Interviewer: The target is a polymerase beta nucleotidyltransferase domain-containing protein from Ignavibacteria. Its site spans helices, a strand and loops, and our binder is a nanobody.

Target sequence: MLSKELKSEIKKRLLAKFDLEKIILFGSQARGTANWKSDVDLLLIGDVKYDRFRMMTDALRSLGRMKYAFDVIILTSDEFEEDKYIPGTIARYAFKEGKVIYEK

Starting nanobody: QVQLQESGGGLVQAGGSLRLSCAASGRSISRYDVGWYRQAPGKERELVATITTGGSTNYADSVRGRFTIARDNAKNTVYLQMNSLNPEDTAVYYCNALRLRGDDGDWGNYWGQGTQVTVSS

A model of the two together, with the target as the first chain:
Amino acid sequence: MLSKELKSEIKKRLLAKFDLEKIILFGSQARGTANWKSDVDLLLIGDVKYDRFRMMTDALRSLGRMKYAFDVIILTSDEFEEDKYIPGTIARYAFKEGKVIYEK
Amino acid sequence: QVQLQESGGGLVQAGGSLRLSCAASGRSISRYDVGWYRQAPGKERELVATITTGGSTNYADSVRGRFTIARDNAKNTVYLQMNSLNPEDTAVYYCNALRLRGDDGDWGNYWGQGTQVTVSS
């Protein structure tokens, strides 16, 4: 589980760079099975303007030097809403089993 | 789940060339958008090149014209051809496979463990 202080720092750094609608924690951190070696898996929901890989890179850079390994996936609000009920999508997995740590 | 293993790194003199391979197993790499990233000591990870499932490519300005990303679905591998290397290219290179939708829960953001590239002057 992420601490309150860590969740706040994640939000601060990401919202300084991106106009996000929602941030969802998923994977082992959301299930409560994480250990100190586990990645922090984040789904960022907001505008994807040019290049999803570029935005992922910018997000990872904004989270630098936090002593955690982060994985970031970015969806638009439309992609999230379209997919969240469709089996086999990351949106559905995050919607059903993730923890929302920020919502506009 | 897809598993990724990078190879082809090593020590090379400035002006030389290397070809990195990102070999996929467990799933077909054809299902994934693939990116190459690098991280030099004391610096943050940066995007180097991407190739979509449809074959569109993109490059960081620092490597444009020198690096080429290519997909070989028959060999289940994505390559990064690196030419005209300079010491500033020294880094651990990582491949990343991204799929937003997949059968049987085959979606996600997968990373290899990295391969070291060292460019001596």
């Amino acid at each position: 589980m992420l601490s309150k202080e860590l969740k706040s720092e994640i939000k601060k750094r990401l919202l300084a760079k991106f106009d996000l609608e929602k941030i969802i924690l998923f994977g082992s951190q959301a299930r409560g099975t994480a250990n100190w070696k586990s990645d922090v898996d984040l789904l960022l929901i907001g505008d994807v303007k040019y290049d999803r890989f570029r935005m992922m890179t910018d997000a990872l850079r904004s989270l630098g030097r936090m002593k955690y390994a982060f994985d970031v996936i970015i969806l638009t609000s439309d992609e999230f809403e379209e997919d969240k009920y469709i089996p086999g999508t990351i949106a559905r997995y995050a919607f059903k089993e993730g923890k929302v740590i920020y919502e506009k | 789940q897809v598993q990724l293993q990078e190879s082809g790194g090593g020590l090379v003199q400035a002006g030389g060339s290397l070809r990195l391979s990102c070999a996929a197993s467990g799933r077909s790499i054809s299902r994934y958008d693939v990116g190459w990233y690098r991280q030099a000591p004391g610096k943050e990870r940066e995007l180097v090149a991407t190739i979509t499932t449809g074959g569109s490519t993109n490059y960081a300005d620092s490597v444009r014209g020198r690096f080429t990303i290519a997909r070989d679905n028959a060999k289940n591998t994505v390559y990064l051809q690196m030419n005209s290397l300079n010491p500033e290219d020294t880094a651990v290179y990582y491949c990343n496979a991204l799929r937003l939708r997949g059968d049987d829960g085959d979606w996600g953001n997968y990373w290899g463990q990295g391969t070291q590239v060292t460019v001596s002057s």

How should we read the comparisons?

Designer: All structures and outcomes are computed, not measured. Each candidate is built on the best design so far, the baseline, and compared with it. Numbering is sequential along each chain, without an antibody scheme.

Interviewer: Which way does affinity move with N96E and L98S in the binder's CDR3 loop?

Designer: Downward, in the prediction. L98 rests against target F53 and I73, while N96 grazes target F53 and M56. Shrinking the leucine and adding charge probably suit this hydrophobic patch poorly, though the candidate has no reliable pose to inspect.

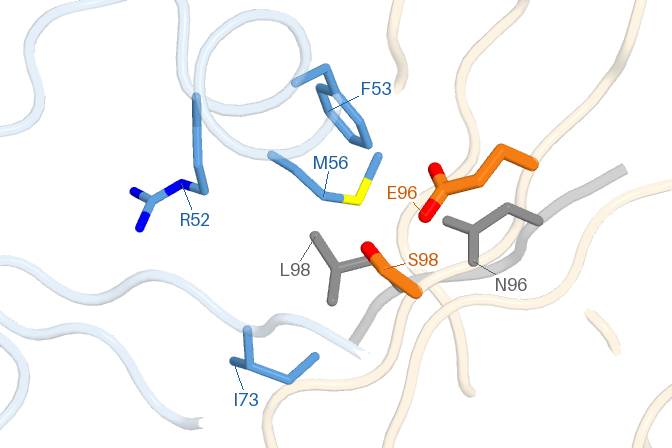
L98S and N96E near target R52, F53, M56 and I73, with old side chains gray, new ones orange and target residues blue. Throughout, dashed lines are the polar contacts of just the one model drawn; the text follows the consensus of the predictions, so the two can differ.

Interviewer: Are D33V and N58K expected to increase affinity?

Designer: No, a decrease is expected. D33 in CDR1 lies against target F53, and N58 in CDR2 hydrogen-bonds to target D51. Valine and lysine look like reasonable partners for them, but the candidate's placement is uncertain and the contacts don't explain the drop.

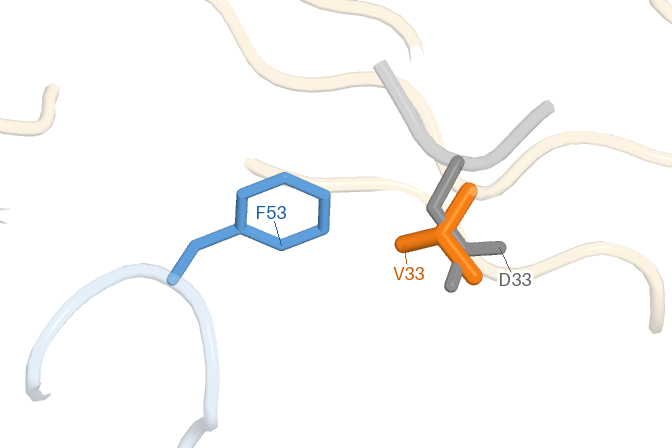
D33V beside target F53.

Interviewer: Are D103P and G105Q in CDR3 harmful or helpful?

Designer: Helpful, by prediction, so both enter the baseline. D103 has no lasting contact, whereas P103 brushes the target's I86–T89 loop. Position 105 goes from grazing target G88 to a backbone hydrogen bond with it. Elsewhere, binder Y37 gains a hydrogen bond to target T57 and binder R101 a salt bridge to target E79, while binder L47 leaves target R54. A stiffer CDR3 may be the reason.

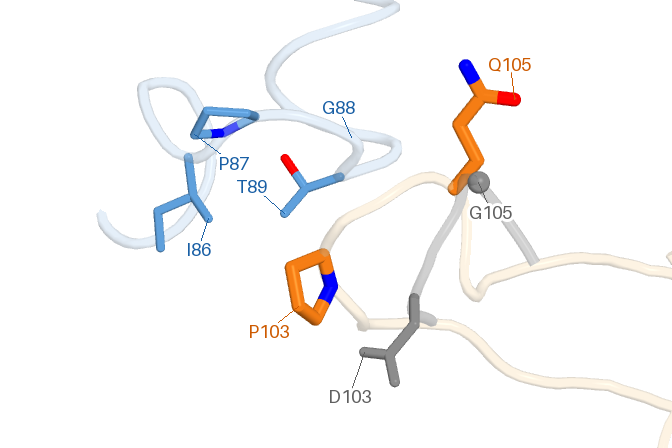
D103P and G105Q beside target I86 to T89, with the old binder laid onto the new pose.

Interviewer: Would you expect L100T and D104H to destabilise the complex?

Designer: Yes, it is likely destabilised. In CDR3, L100 sits against target R52 and I73, and D104 skims target P87 and G88. The new pose is unclear, but threonine may offer too little hydrophobic surface.

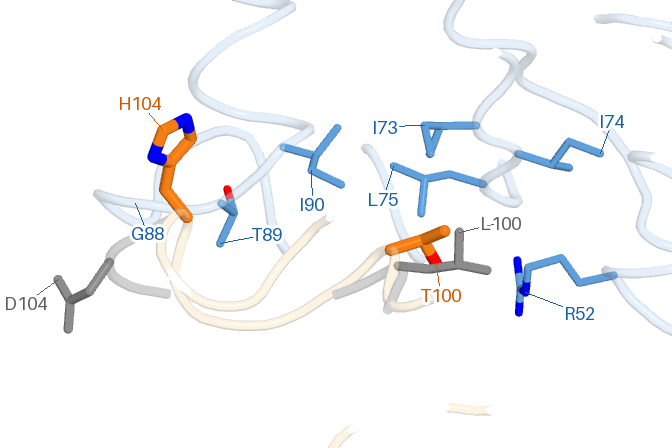
L100T and D104H near target R52, I73 to L75 and G88 to I90.

Interviewer: Do V34Y and D104M make it bind better?

Designer: No, predicted binding is much worse. V34 in CDR1 only grazes target F53, and D104 is similarly peripheral. Tyrosine might crowd the nanobody's own fold, but without a dependable pose that is a guess.

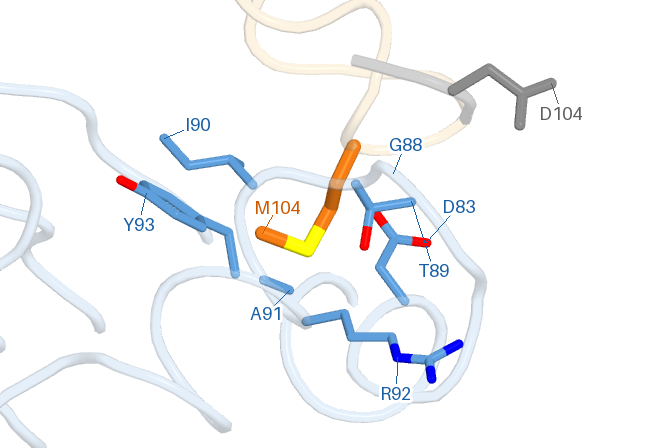
D104M near target D83 and G88 to Y93, laid onto the baseline's pose.

Interviewer: How does a candidate with N58I, L100F and D104L fare?

Designer: Far worse, as modelled, with no settled pose. Binder L100 contacts target R52 and I73, while the other two sit lightly against target D51 and the P87–G88 loop. Greasy side chains may be poorly suited to those edges, but no single mutation can be blamed.

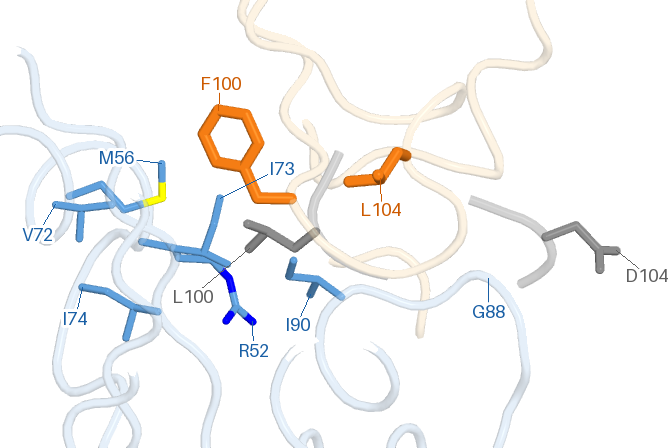
L100F and D104L near target R52, M56, I73, G88 and I90.

Interviewer: Where does affinity go with V34I and R101F?

Designer: Sharply downward, the prediction says. V34 hardly meets the target, but R101 in CDR3 forms salt bridges with target E79, E82 and D83. Phenylalanine cannot pair with these acids, which may be why no convincing pose emerges.

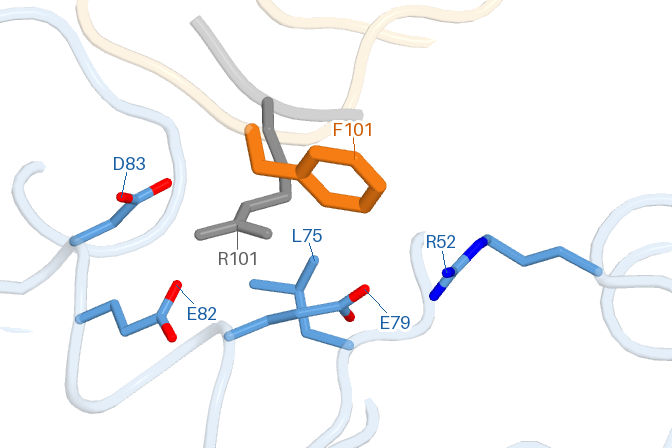
R101F among target R52, L75, E79, E82 and D83.

Interviewer: Should D33V, D104A and N109K raise affinity?

Designer: No, a large decrease is expected, and the pose is unresolved. N109 in CDR3 hydrogen-bonds to the backbone of target V72 and leans on target I73, an arrangement a long, charged lysine may not preserve. Changing D33 against target F53, or the lightly engaged D104, could also contribute.

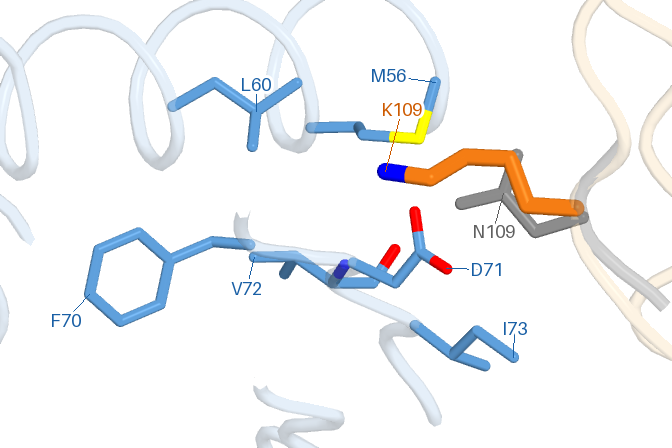
N109K near target M56 and D71 to I73, laid onto the baseline's pose.

Interviewer: Do G35S and G102P help or harm?

Designer: They harm predicted binding. G35 in CDR1 skims target F53, and G102 in CDR3 skims target G88 and T89. Glycine may provide needed room or backbone freedom, though there is no trustworthy pose to confirm it.

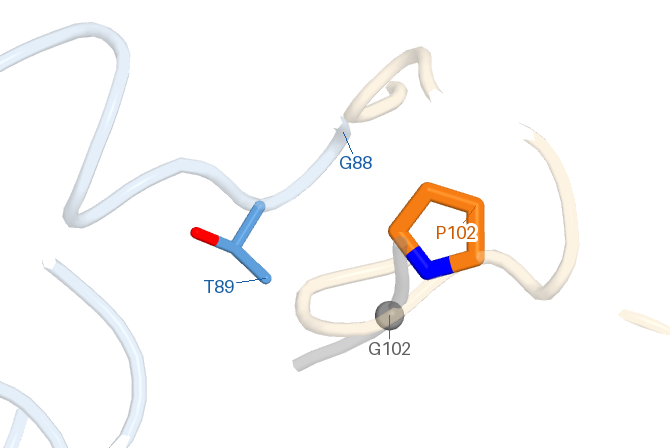
G102P beside target G88 and T89.

Interviewer: Would V34T and P103V destabilise the complex?

Designer: Yes, that is the prediction. Both positions keep their light contacts, with target F53 and the I86–T89 loop respectively. Binder L98 gains target M56, but binder L47 loses target F53 and binder R101 loses its bridge to target E79. The effect may be indirect, perhaps through loop shape.

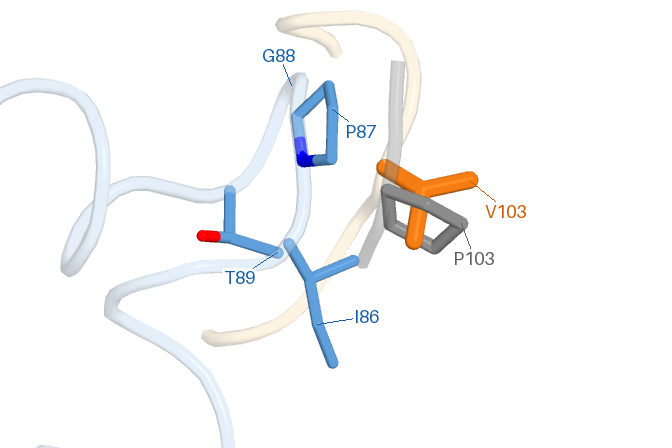
P103V beside target I86 to T89.

Interviewer: Does binding improve with R101K and G102A?

Designer: No, it is predicted to weaken, and the placement becomes doubtful. Lysine keeps the charge but may not span the target's acids as arginine's broad tip does. Alanine could also restrict the binder's loop beside target G88 and T89.

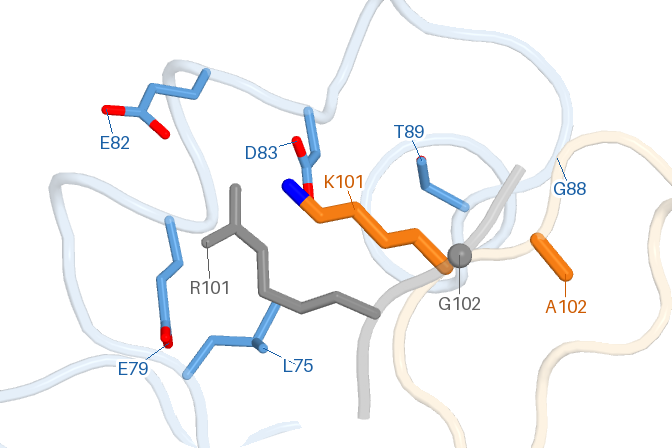
R101K and G102A near target E79, E82, D83, G88 and T89.

Interviewer: Briefly, how do G35V, L100I and R101Q compare with the baseline?

Designer: They fare far worse in the prediction, with no clear pose. Glutamine cannot make R101's salt bridges. Branched side chains might also fit badly at binder position 35, beside target F53, and at 100, against target R52 and I73.

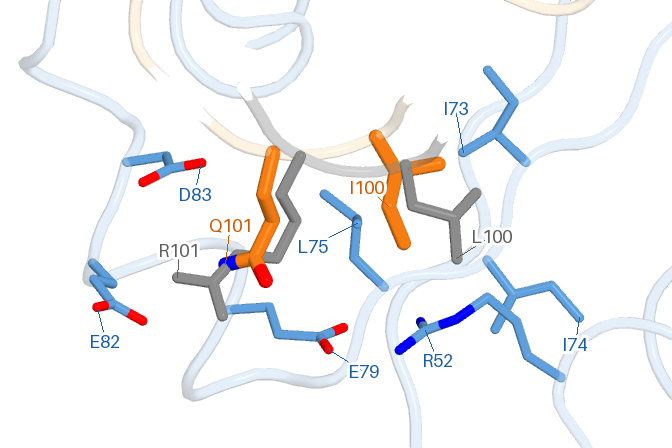
L100I and R101Q near target R52, I73, L75, E79, E82 and D83.

Interviewer: In which direction do D33E and R101M move affinity?

Designer: Steeply downward, as computed. Glutamate lengthens the side chain facing target F53, while methionine keeps much of arginine's reach without its charge. The pose is uncertain, but lost salt bridges are again a plausible cause.

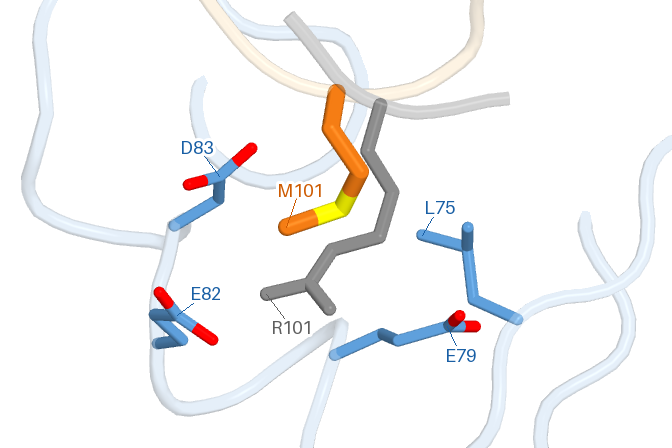
R101M beside target L75, E79, E82 and D83.

Interviewer: Are L100Y and Q105F expected to increase affinity?

Designer: Yes, a large increase is expected, and both join the baseline. Y100 lies against target R52 and L75, where leucine meets R52 and I73. F105 keeps the backbone bond to target G88 and adds packing there, plausibly because glycine leaves room for a ring. Binder L47, N96 and N109 gain contacts with target R54, F53 and M56 respectively, though the bridge to target E79 goes. Neither mutation can take sole credit.

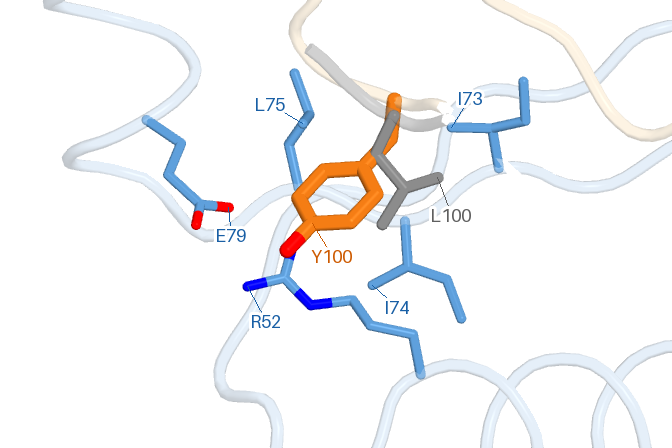
L100Y among target R52, I73 to L75 and E79.

Interviewer: Are N58S, D104G and F105W harmful or helpful?

Designer: Helpful, the prediction suggests, so all are carried forward. S58, like the asparagine, only brushes target D51. G104 turns a glancing contact with target G88 into a backbone hydrogen bond, perhaps through added flexibility. W105 keeps its hold on that glycine, and its larger ring reaches target Y93. Binder R101 regains its bridge to target E79 and presses against target D83, which also bonds to the backbone of binder G102.

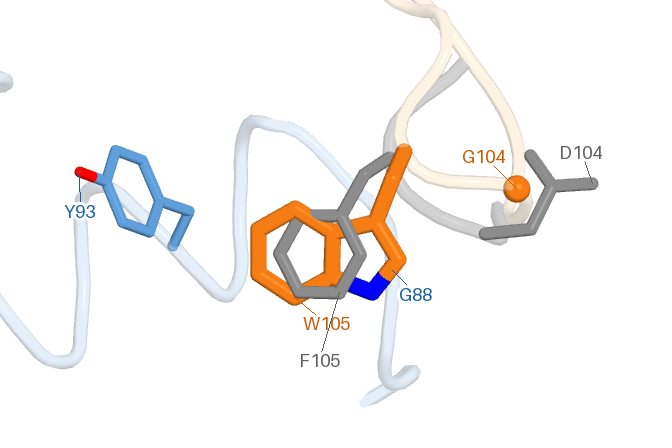
F105W and D104G beside target G88 and Y93.

Interviewer: Would you expect G102H and N109W to destabilise the complex?

Designer: Yes, it is likely much less stable. W109 touches target F53, M56, D71 and I73 and still bonds to the V72 backbone, but lacks asparagine's hydrogen bond to D71. H102 loses the backbone bond to target D83. Binder Y100 and W107 gain contacts, while binder E44, N96 and R101 lose some packing. The added bulk apparently fails to repay what it disturbs.

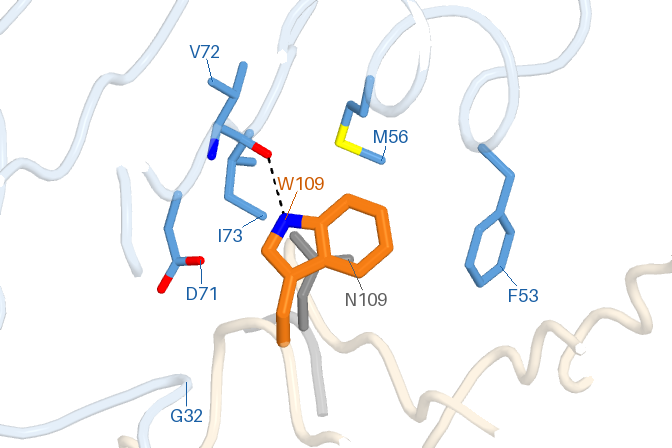
N109W near target F53, M56 and D71 to I73.

Interviewer: Which design comes out best overall?

Designer: The one carrying N58S, L100Y, D103P, D104G and G105W. It is predicted to bind far better than the start, with a confidently modelled interface.

Final sequence: QVQLQESGGGLVQAGGSLRLSCAASGRSISRYDVGWYRQAPGKERELVATITTGGSTSYADSVRGRFTIARDNAKNTVYLQMNSLNPEDTAVYYCNALRYRGPGWDWGNYWGQGTQVTVSS

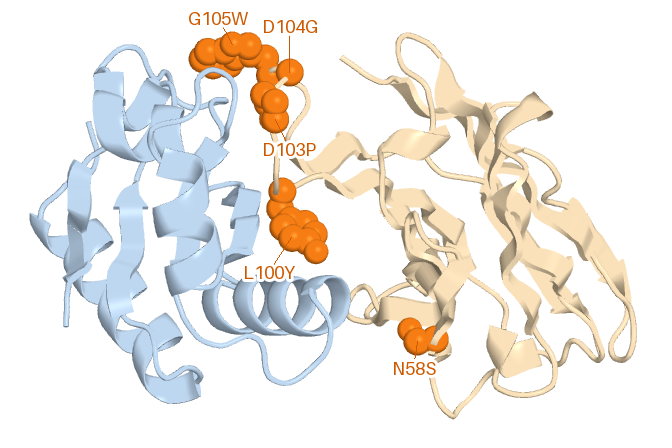
The final complex, with the target pale blue, the binder pale orange and side chains that differ from the start as orange spheres.

Interviewer: So what does this target want from a binder?

Designer: The predictions favor enclosing target F53 with binder residues including Y37, L47 and L98, and placing aromatics along CDR3: Y100 against target R52 and L75, and W105 and W107 around target G88 to Y93. They favor arginine at binder position 101 for the acidic helix, and a small hydrogen-bonding asparagine at 109 for the strand. Glycine, proline and glycine at 102 to 104 seem to suit backbone bonding to target D83 and G88.

They disfavor replacing binder R101 or G102, enlarging N109, altering V34 or G35, and making 96 and 98 more polar. Those mutations all come in combinations, so each warning is an inference.